A helical minibinder against the molybdopterin synthase sulfur carrier subunit

The site on this target, the molybdopterin synthase sulfur carrier subunit from Laurasiatheria, posed a mixed chemical problem. Hydrophobic side chains on its strands lay among charged and polar loops, so a binder had to cover the greasy surface without stranding the polar groups around it.

Target sequence: MVPRCQVEVLYFAKSAEITGIRSETISVPQEIKALQLWNEIETRHPRLADVRNQVIFAVRQEYVELGDQLLLLQSGDEIAIIPPISGG

Starting binder, 71 residues: DEDDKEEKIELKVIVKALIELLKWVDDGGINYREKAEKIRNQLKEFMKNHKKNKKIQELFLSFLDDLLNKQ

Computed backbone of the complex, before any changes:
């Protein structure tokens, strides 16, 4: 059982269009793999799958590759989703 | 390993600048072209020195080019 925290997800460009919002706060495990964090967000907004391979995924303003990298999050952390503007 | 740390630090500066720019544009900020061009130049210099992660570097560059062309 992993404690959870509240992180702010920022949706830019195409991802804001897909989700219909510019940001939201979500509850996620404090200790989570980068890909699993993306999957939590994609579960909330399934159309984000359309841009998964084209996004810049950043945690605390640092690029994170979507993979098995283990993240240690804190409440108030910022997750940025930056897809291509044109959508492709 | 130490090259990887330097690469991450340099990329973090670029990503931070990009996120700050995008927040500025989302808030209705104007005159962002100069800032966007500065970030693009920083990324081009970064790409000359760091050949790893070429796919993500190309995504950054494409994003900035698209942003500059929307104005």
């Amino acid at each position: 059982m992993v404690p959870r925290c509240q992180v702010e997800v920022l949706y830019f460009a195409k991802s804001a269009e897909i989700t219909g919002i510019r940001s939201e706060t979500i509850s996620v495990p404090q200790e989570i793999k980068a890909l699993q964090l993306w999957n939590e967000i994609e579960t909330r907004h399934p159309r984000l799958a359309d841009v998964r391979n084209q996004v810049i995924f950043a945690v605390r303003q640092e690029y994170v590759e979507l993979g098995d990298q283990l993240l240690l999050l804190q409440s108030g952390d910022e997750i940025a989703i930056i897809p291509p503007i044109s959508g492709g | 390993d130490e090259d990887d740390k330097e690469e991450k630090i340099e990329l973090k500066v670029i990503v931070k600048a990009l996120i700050e720019l995008l927040k500025w544009v989302d808030d209705g900020g104007i005159n962002y072209r100069e800032k966007a061009e500065k970030i693009r130049n920083q990324l081009k210099e970064f790409m000359k020195n760091h050949k790893k992660n070429k796919k993500i570097q190309e995504l950054f560059l494409s994003f900035l080019d698209d942003l500059l062309n929307k104005q």

The binder met the target with its first and third helices. All structures and binding outcomes here were computed, and none was measured.

1. K12L+I56S+L59Y. Binder K12 had lain against target E62, binder I56 against target I56 and Y63, and L59 had only grazed target Q54. Predicted affinity fell, and the starting design was kept. The mutant could not be placed reliably on the target, though serine plausibly removed useful hydrophobic bulk.

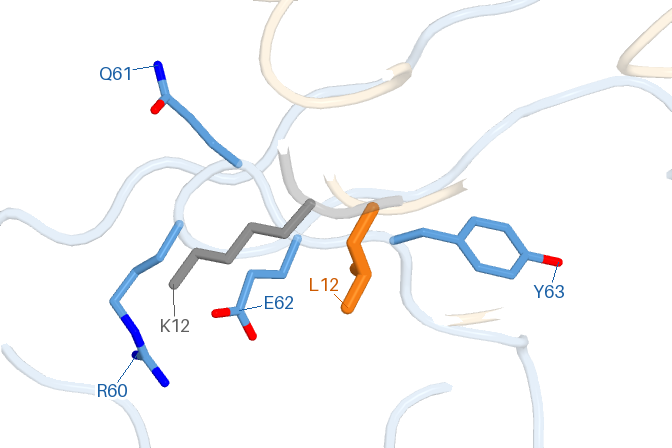
K12L near target Q61, E62 and Y63, with the old side chain gray, the new one orange and target residues blue. Throughout, dashed lines are the polar contacts of just the one model drawn; only those that persist from model to model count as bonds in the text.

2. F63I+D66Q. In helix 3, F63 had contacted target I82 and I85, and D66 had also touched I85. The pair was predicted to boost binding and became the best design so far. I63 sat against target I56 and I85, while Q66 hydrogen-bonded to the backbone of target I85 and S86. Unlike aspartate, glutamine can donate hydrogen bonds, which may have helped, although the two replacements were not separated.

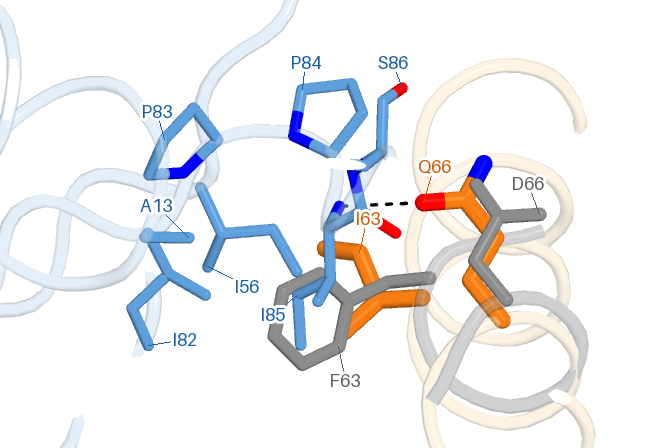
F63I and D66Q beside target I56, I82, I85 and S86.

3. E6R. This helix 1 glutamate had made no lasting contact with the target. Predicted affinity was essentially unchanged, and E6 stayed. Arginine found no partner either, so charge probably mattered little here.

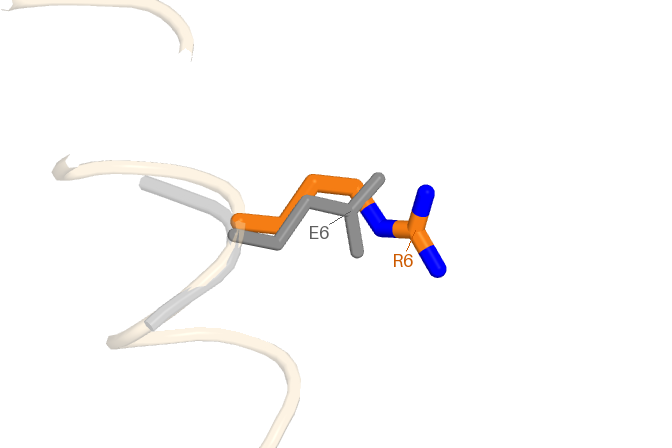
E6R, with no target residue close enough to draw.

4. V15L+K23M. In helix 1, V15 had touched target Q61, while K23 had lain on target F12 and formed a salt bridge with E78. Predicted affinity fell sharply, and both were discarded. Methionine kept the F12 contact but could not pair with E78. L15 reached target Q61 and E62, while binder I19 lost Q61 and A80, suggesting that the larger residue had disturbed its neighbor's seating.

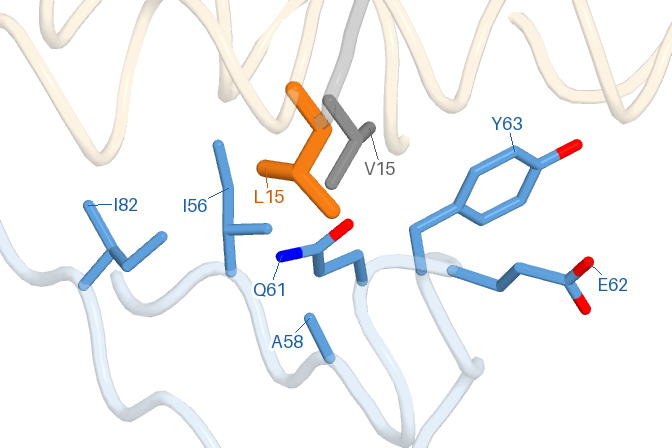
V15L beside target Q61, E62 and Y63.

5. V15N+K23L+N53Y. V15 and K23 had the same partners, target Q61 and target F12 and E78, while binder N53 lay in a loop without steady contact. This mutant was predicted to diminish binding greatly and was dropped. No trustworthy binding arrangement emerged, but removing the charge that paired with E78 was again a possible cause.

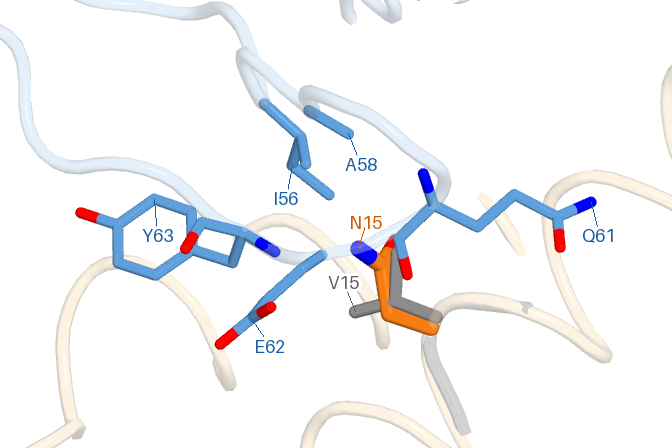
V15N, laid onto the earlier design's pose, near target Q61, E62 and Y63.

6. D26F+F60M+Q66N. D26 had touched target F12 and paired with R22, F60 had rested on target I56, and Q66 had bonded to the backbone of target I85 and S86. Predicted affinity rose, and all three were carried forward. F26 spread over target F12, A13 and I85, with its backbone hydrogen-bonded to R22; M60 kept target I56, and N66 kept the I85 bond. Binder D27 regained a salt bridge with target R22, and K8 formed one with E62. The ring may have buried more hydrophobic surface while its neighbor satisfied the arginine.

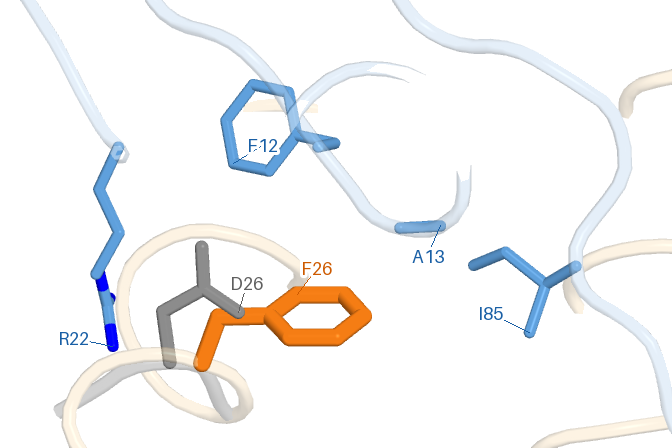
D26F among target F12, A13, R22 and I85.

7. L59R. This helix 3 leucine had been resting on target I56. Its replacement was predicted to boost binding, giving a new best design so far. Arginine still lay along target I56, touched Q54 and hydrogen-bonded to the backbone of N53 and V55. Its aliphatic stem apparently did the leucine's job while its tip satisfied carbonyls in the target loop.

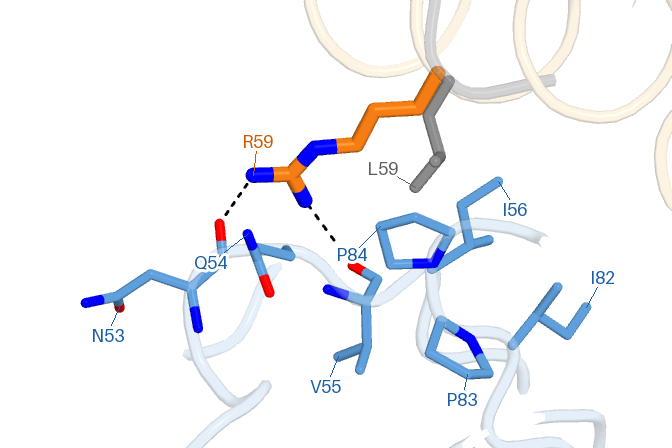
L59R beside target N53, Q54, V55 and I56.

8. V15A+I19V+I63L. V15 had by now only brushed target A58 and Q61 through Y63; I19 had contacted target Q61, A80 and I82, and I63 target I85. Predicted affinity dropped steeply, so none was kept. A15 touched target Y63 and L63 added I82, but V19 no longer reached A80, and the salt bridges to E62 and R22 disappeared. Trimming two side chains probably loosened the fit of helix 1.

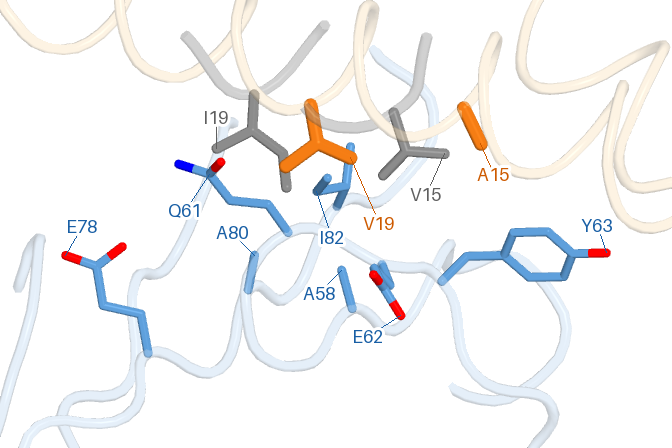
I19V and V15A facing target Q61, Y63, A80 and I82.

9. L18Y+I56T+I63S. L18 had skimmed target I56, binder I56 had contacted target I56 and Y63, and I63 had lain on target I85. The result was a large fall in predicted affinity, and the mutant was set aside. Y18 met target I56, and T56 and S63 hydrogen-bonded to target Y63 and the I85 backbone, respectively. Those bonds likely repaid too little of the cost of burying hydroxyls in place of isoleucines. R59 also lost its bond to target V55.

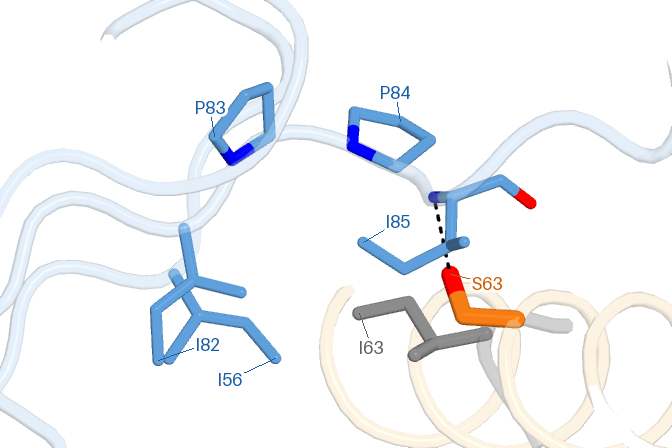
I63S near target I56, I82 and I85.

10. K8A+K12H+F26Y. K8 had paired with target E62 and K12 had lain against it, while F26 had covered target A13 and I85. Together the replacements were predicted to diminish binding and were not retained. A8 lost contact, whereas H12 still touched E62. Y26 contacted target F12, A13 and R22 and bonded to the A13 backbone, but left I85. Either that shift or the loss of positive charge near E62 could have been responsible.

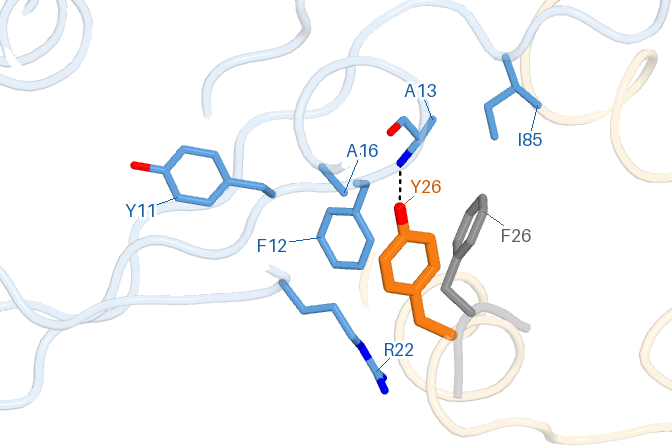
F26Y beside target F12, A13, R22 and I85.

11. Y32A. This tyrosine sat in helix 2, with no persistent target contact. Predicted affinity fell, and Y32 was retained. Alanine made no contact either, and although the bridge from K8 to target E62 vanished, the contacts offered no clear explanation. The ring may have supported the binder's own fold.

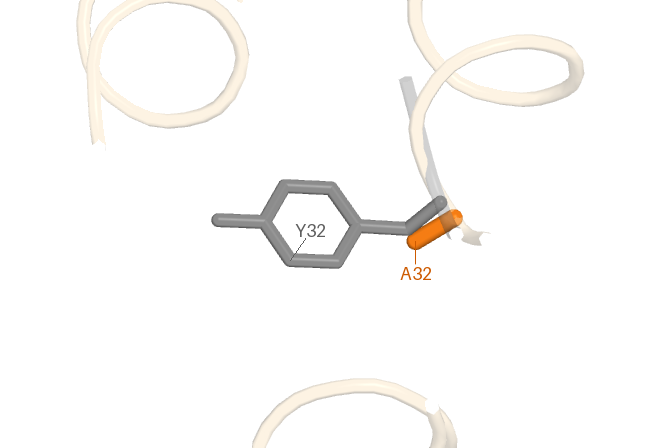
Y32A, with no target residue near enough to be shown.

12. I19L+I63W+L67N. I19 had contacted target Q61, A80 and I82, I63 had rested on target I85, and L67 had just grazed it. Binding was predicted to diminish severely, and the best design so far stood. The complex was too uncertain for contacts to be read; tryptophan may have been too bulky, or leucine the wrong shape.

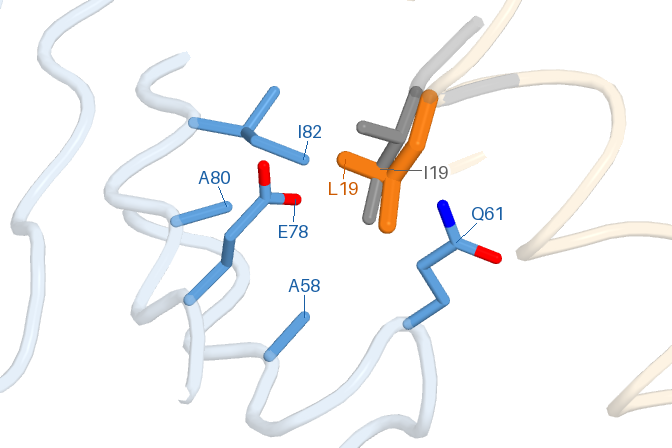
I19L facing target Q61, A80 and I82.

13. Q57V+R59L. Q57 had no regular partner on the target, while R59 had bonded to the backbone of target N53 and V55. Predicted affinity went down, and the pair was rejected. V57 made no contact, and L59 touched target Q54 and I56 without any hydrogen bond, consistent with a need for arginine's polar tip.

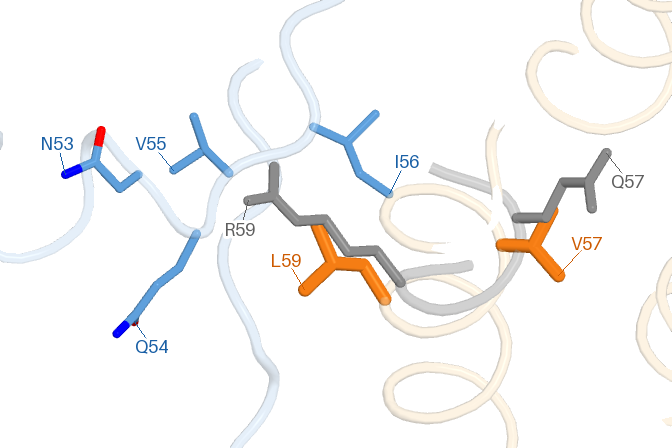
R59L and Q57V near target N53, Q54, V55 and I56.

14. R33K+R59L. R33, in helix 2, had made no steady target contact, and R59 had held the backbone of target N53 and V55. This pair also lowered predicted affinity and was left behind. K33 stayed off the target, while L59 lay on target V55, I56 and P84. The lost hydrogen bonds, shared with the previous mutant, were the likeliest cause.

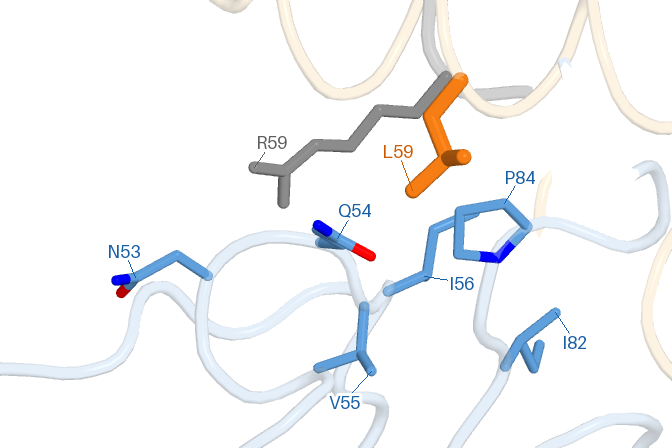
R59L among target N53, V55, I56 and P84.

15. N66Q. Asparagine had touched target I85 and bonded to its backbone. Predicted affinity held about level, so N66 remained. Glutamine added a bond to the target S86 backbone and binder E20 gained one to target Q61, while K8 lost target E62. Either amide seemed adequate, suggesting that mutant 6 owed its gain mainly to its other replacements.

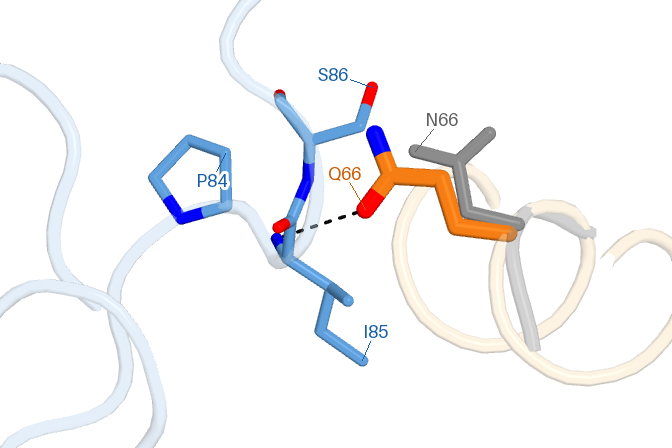
N66Q beside target P84, I85 and S86.

16. R59W+I63T. R59 had bonded to the target N53 and V55 backbone and touched Q54 and I56, while I63 had lain on target I85. Predicted affinity fell heavily, and neither was adopted. W59 contacted target I56, I82 and P84 and bonded to the I82 backbone, but T63 scarcely reached I85. Giving up both the loop bonds and hydrophobic cover probably outweighed the indole's contacts.

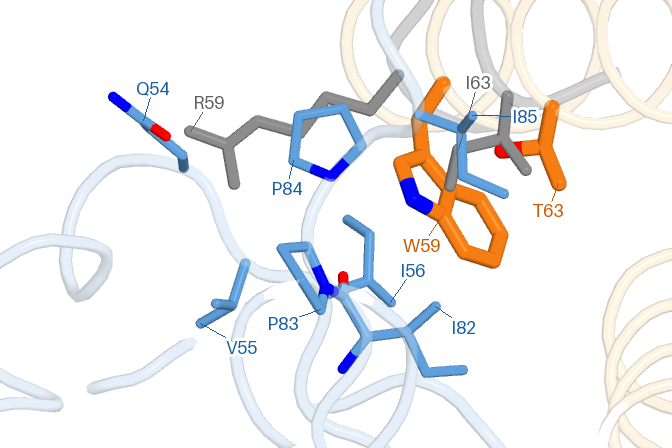
R59W and I63T near target V55, I56, I82, P84 and I85.

The best design overall was mutant 7, carrying D26F+L59R+F60M+F63I+D66N relative to the start. Its interface was modelled confidently, and its predicted affinity was far higher than the starting design's.

Final sequence: DEDDKEEKIELKVIVKALIELLKWVFDGGINYREKAEKIRNQLKEFMKNHKKNKKIQERMLSILDNLLNKQ

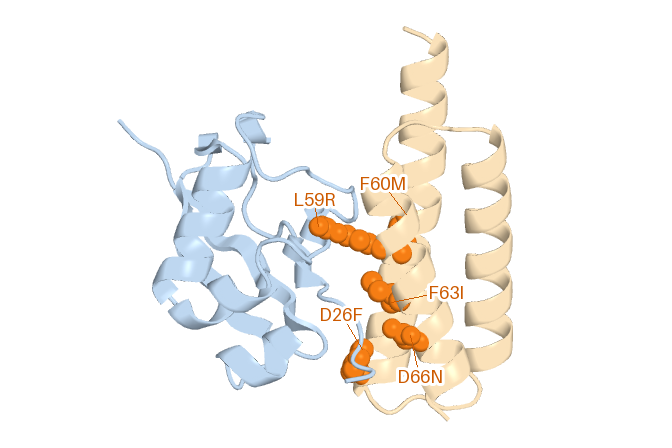
The final complex, with the target pale blue, the binder pale orange and side chains that differ from the start as orange spheres.

The predictions favored a well-fitted hydrophobic center: binder I19 and L22 over target A80, I82 and F12, binder I56 and M60 on target I56, and F26 and I63 against target I85. At the rim they favored arginine at 59 for the target N53 and V55 backbone, the only gain traced to a single replacement, and an amide at 66 for the I85 backbone. The best design also kept complementary charges, with K8 and K12 near target E62, K23 at E78 and D27 at R22.

They argued against replacing R59 with a hydrophobic residue or trimming Y32. More tentatively, because these replacements came in combinations, they disfavored small polar residues at binder 56 and 63, neutral ones at 23, and reshaping V15 or I19. Extra hydrogen bonds alone were no assurance of better predicted binding, especially where they came at the expense of hydrophobic packing.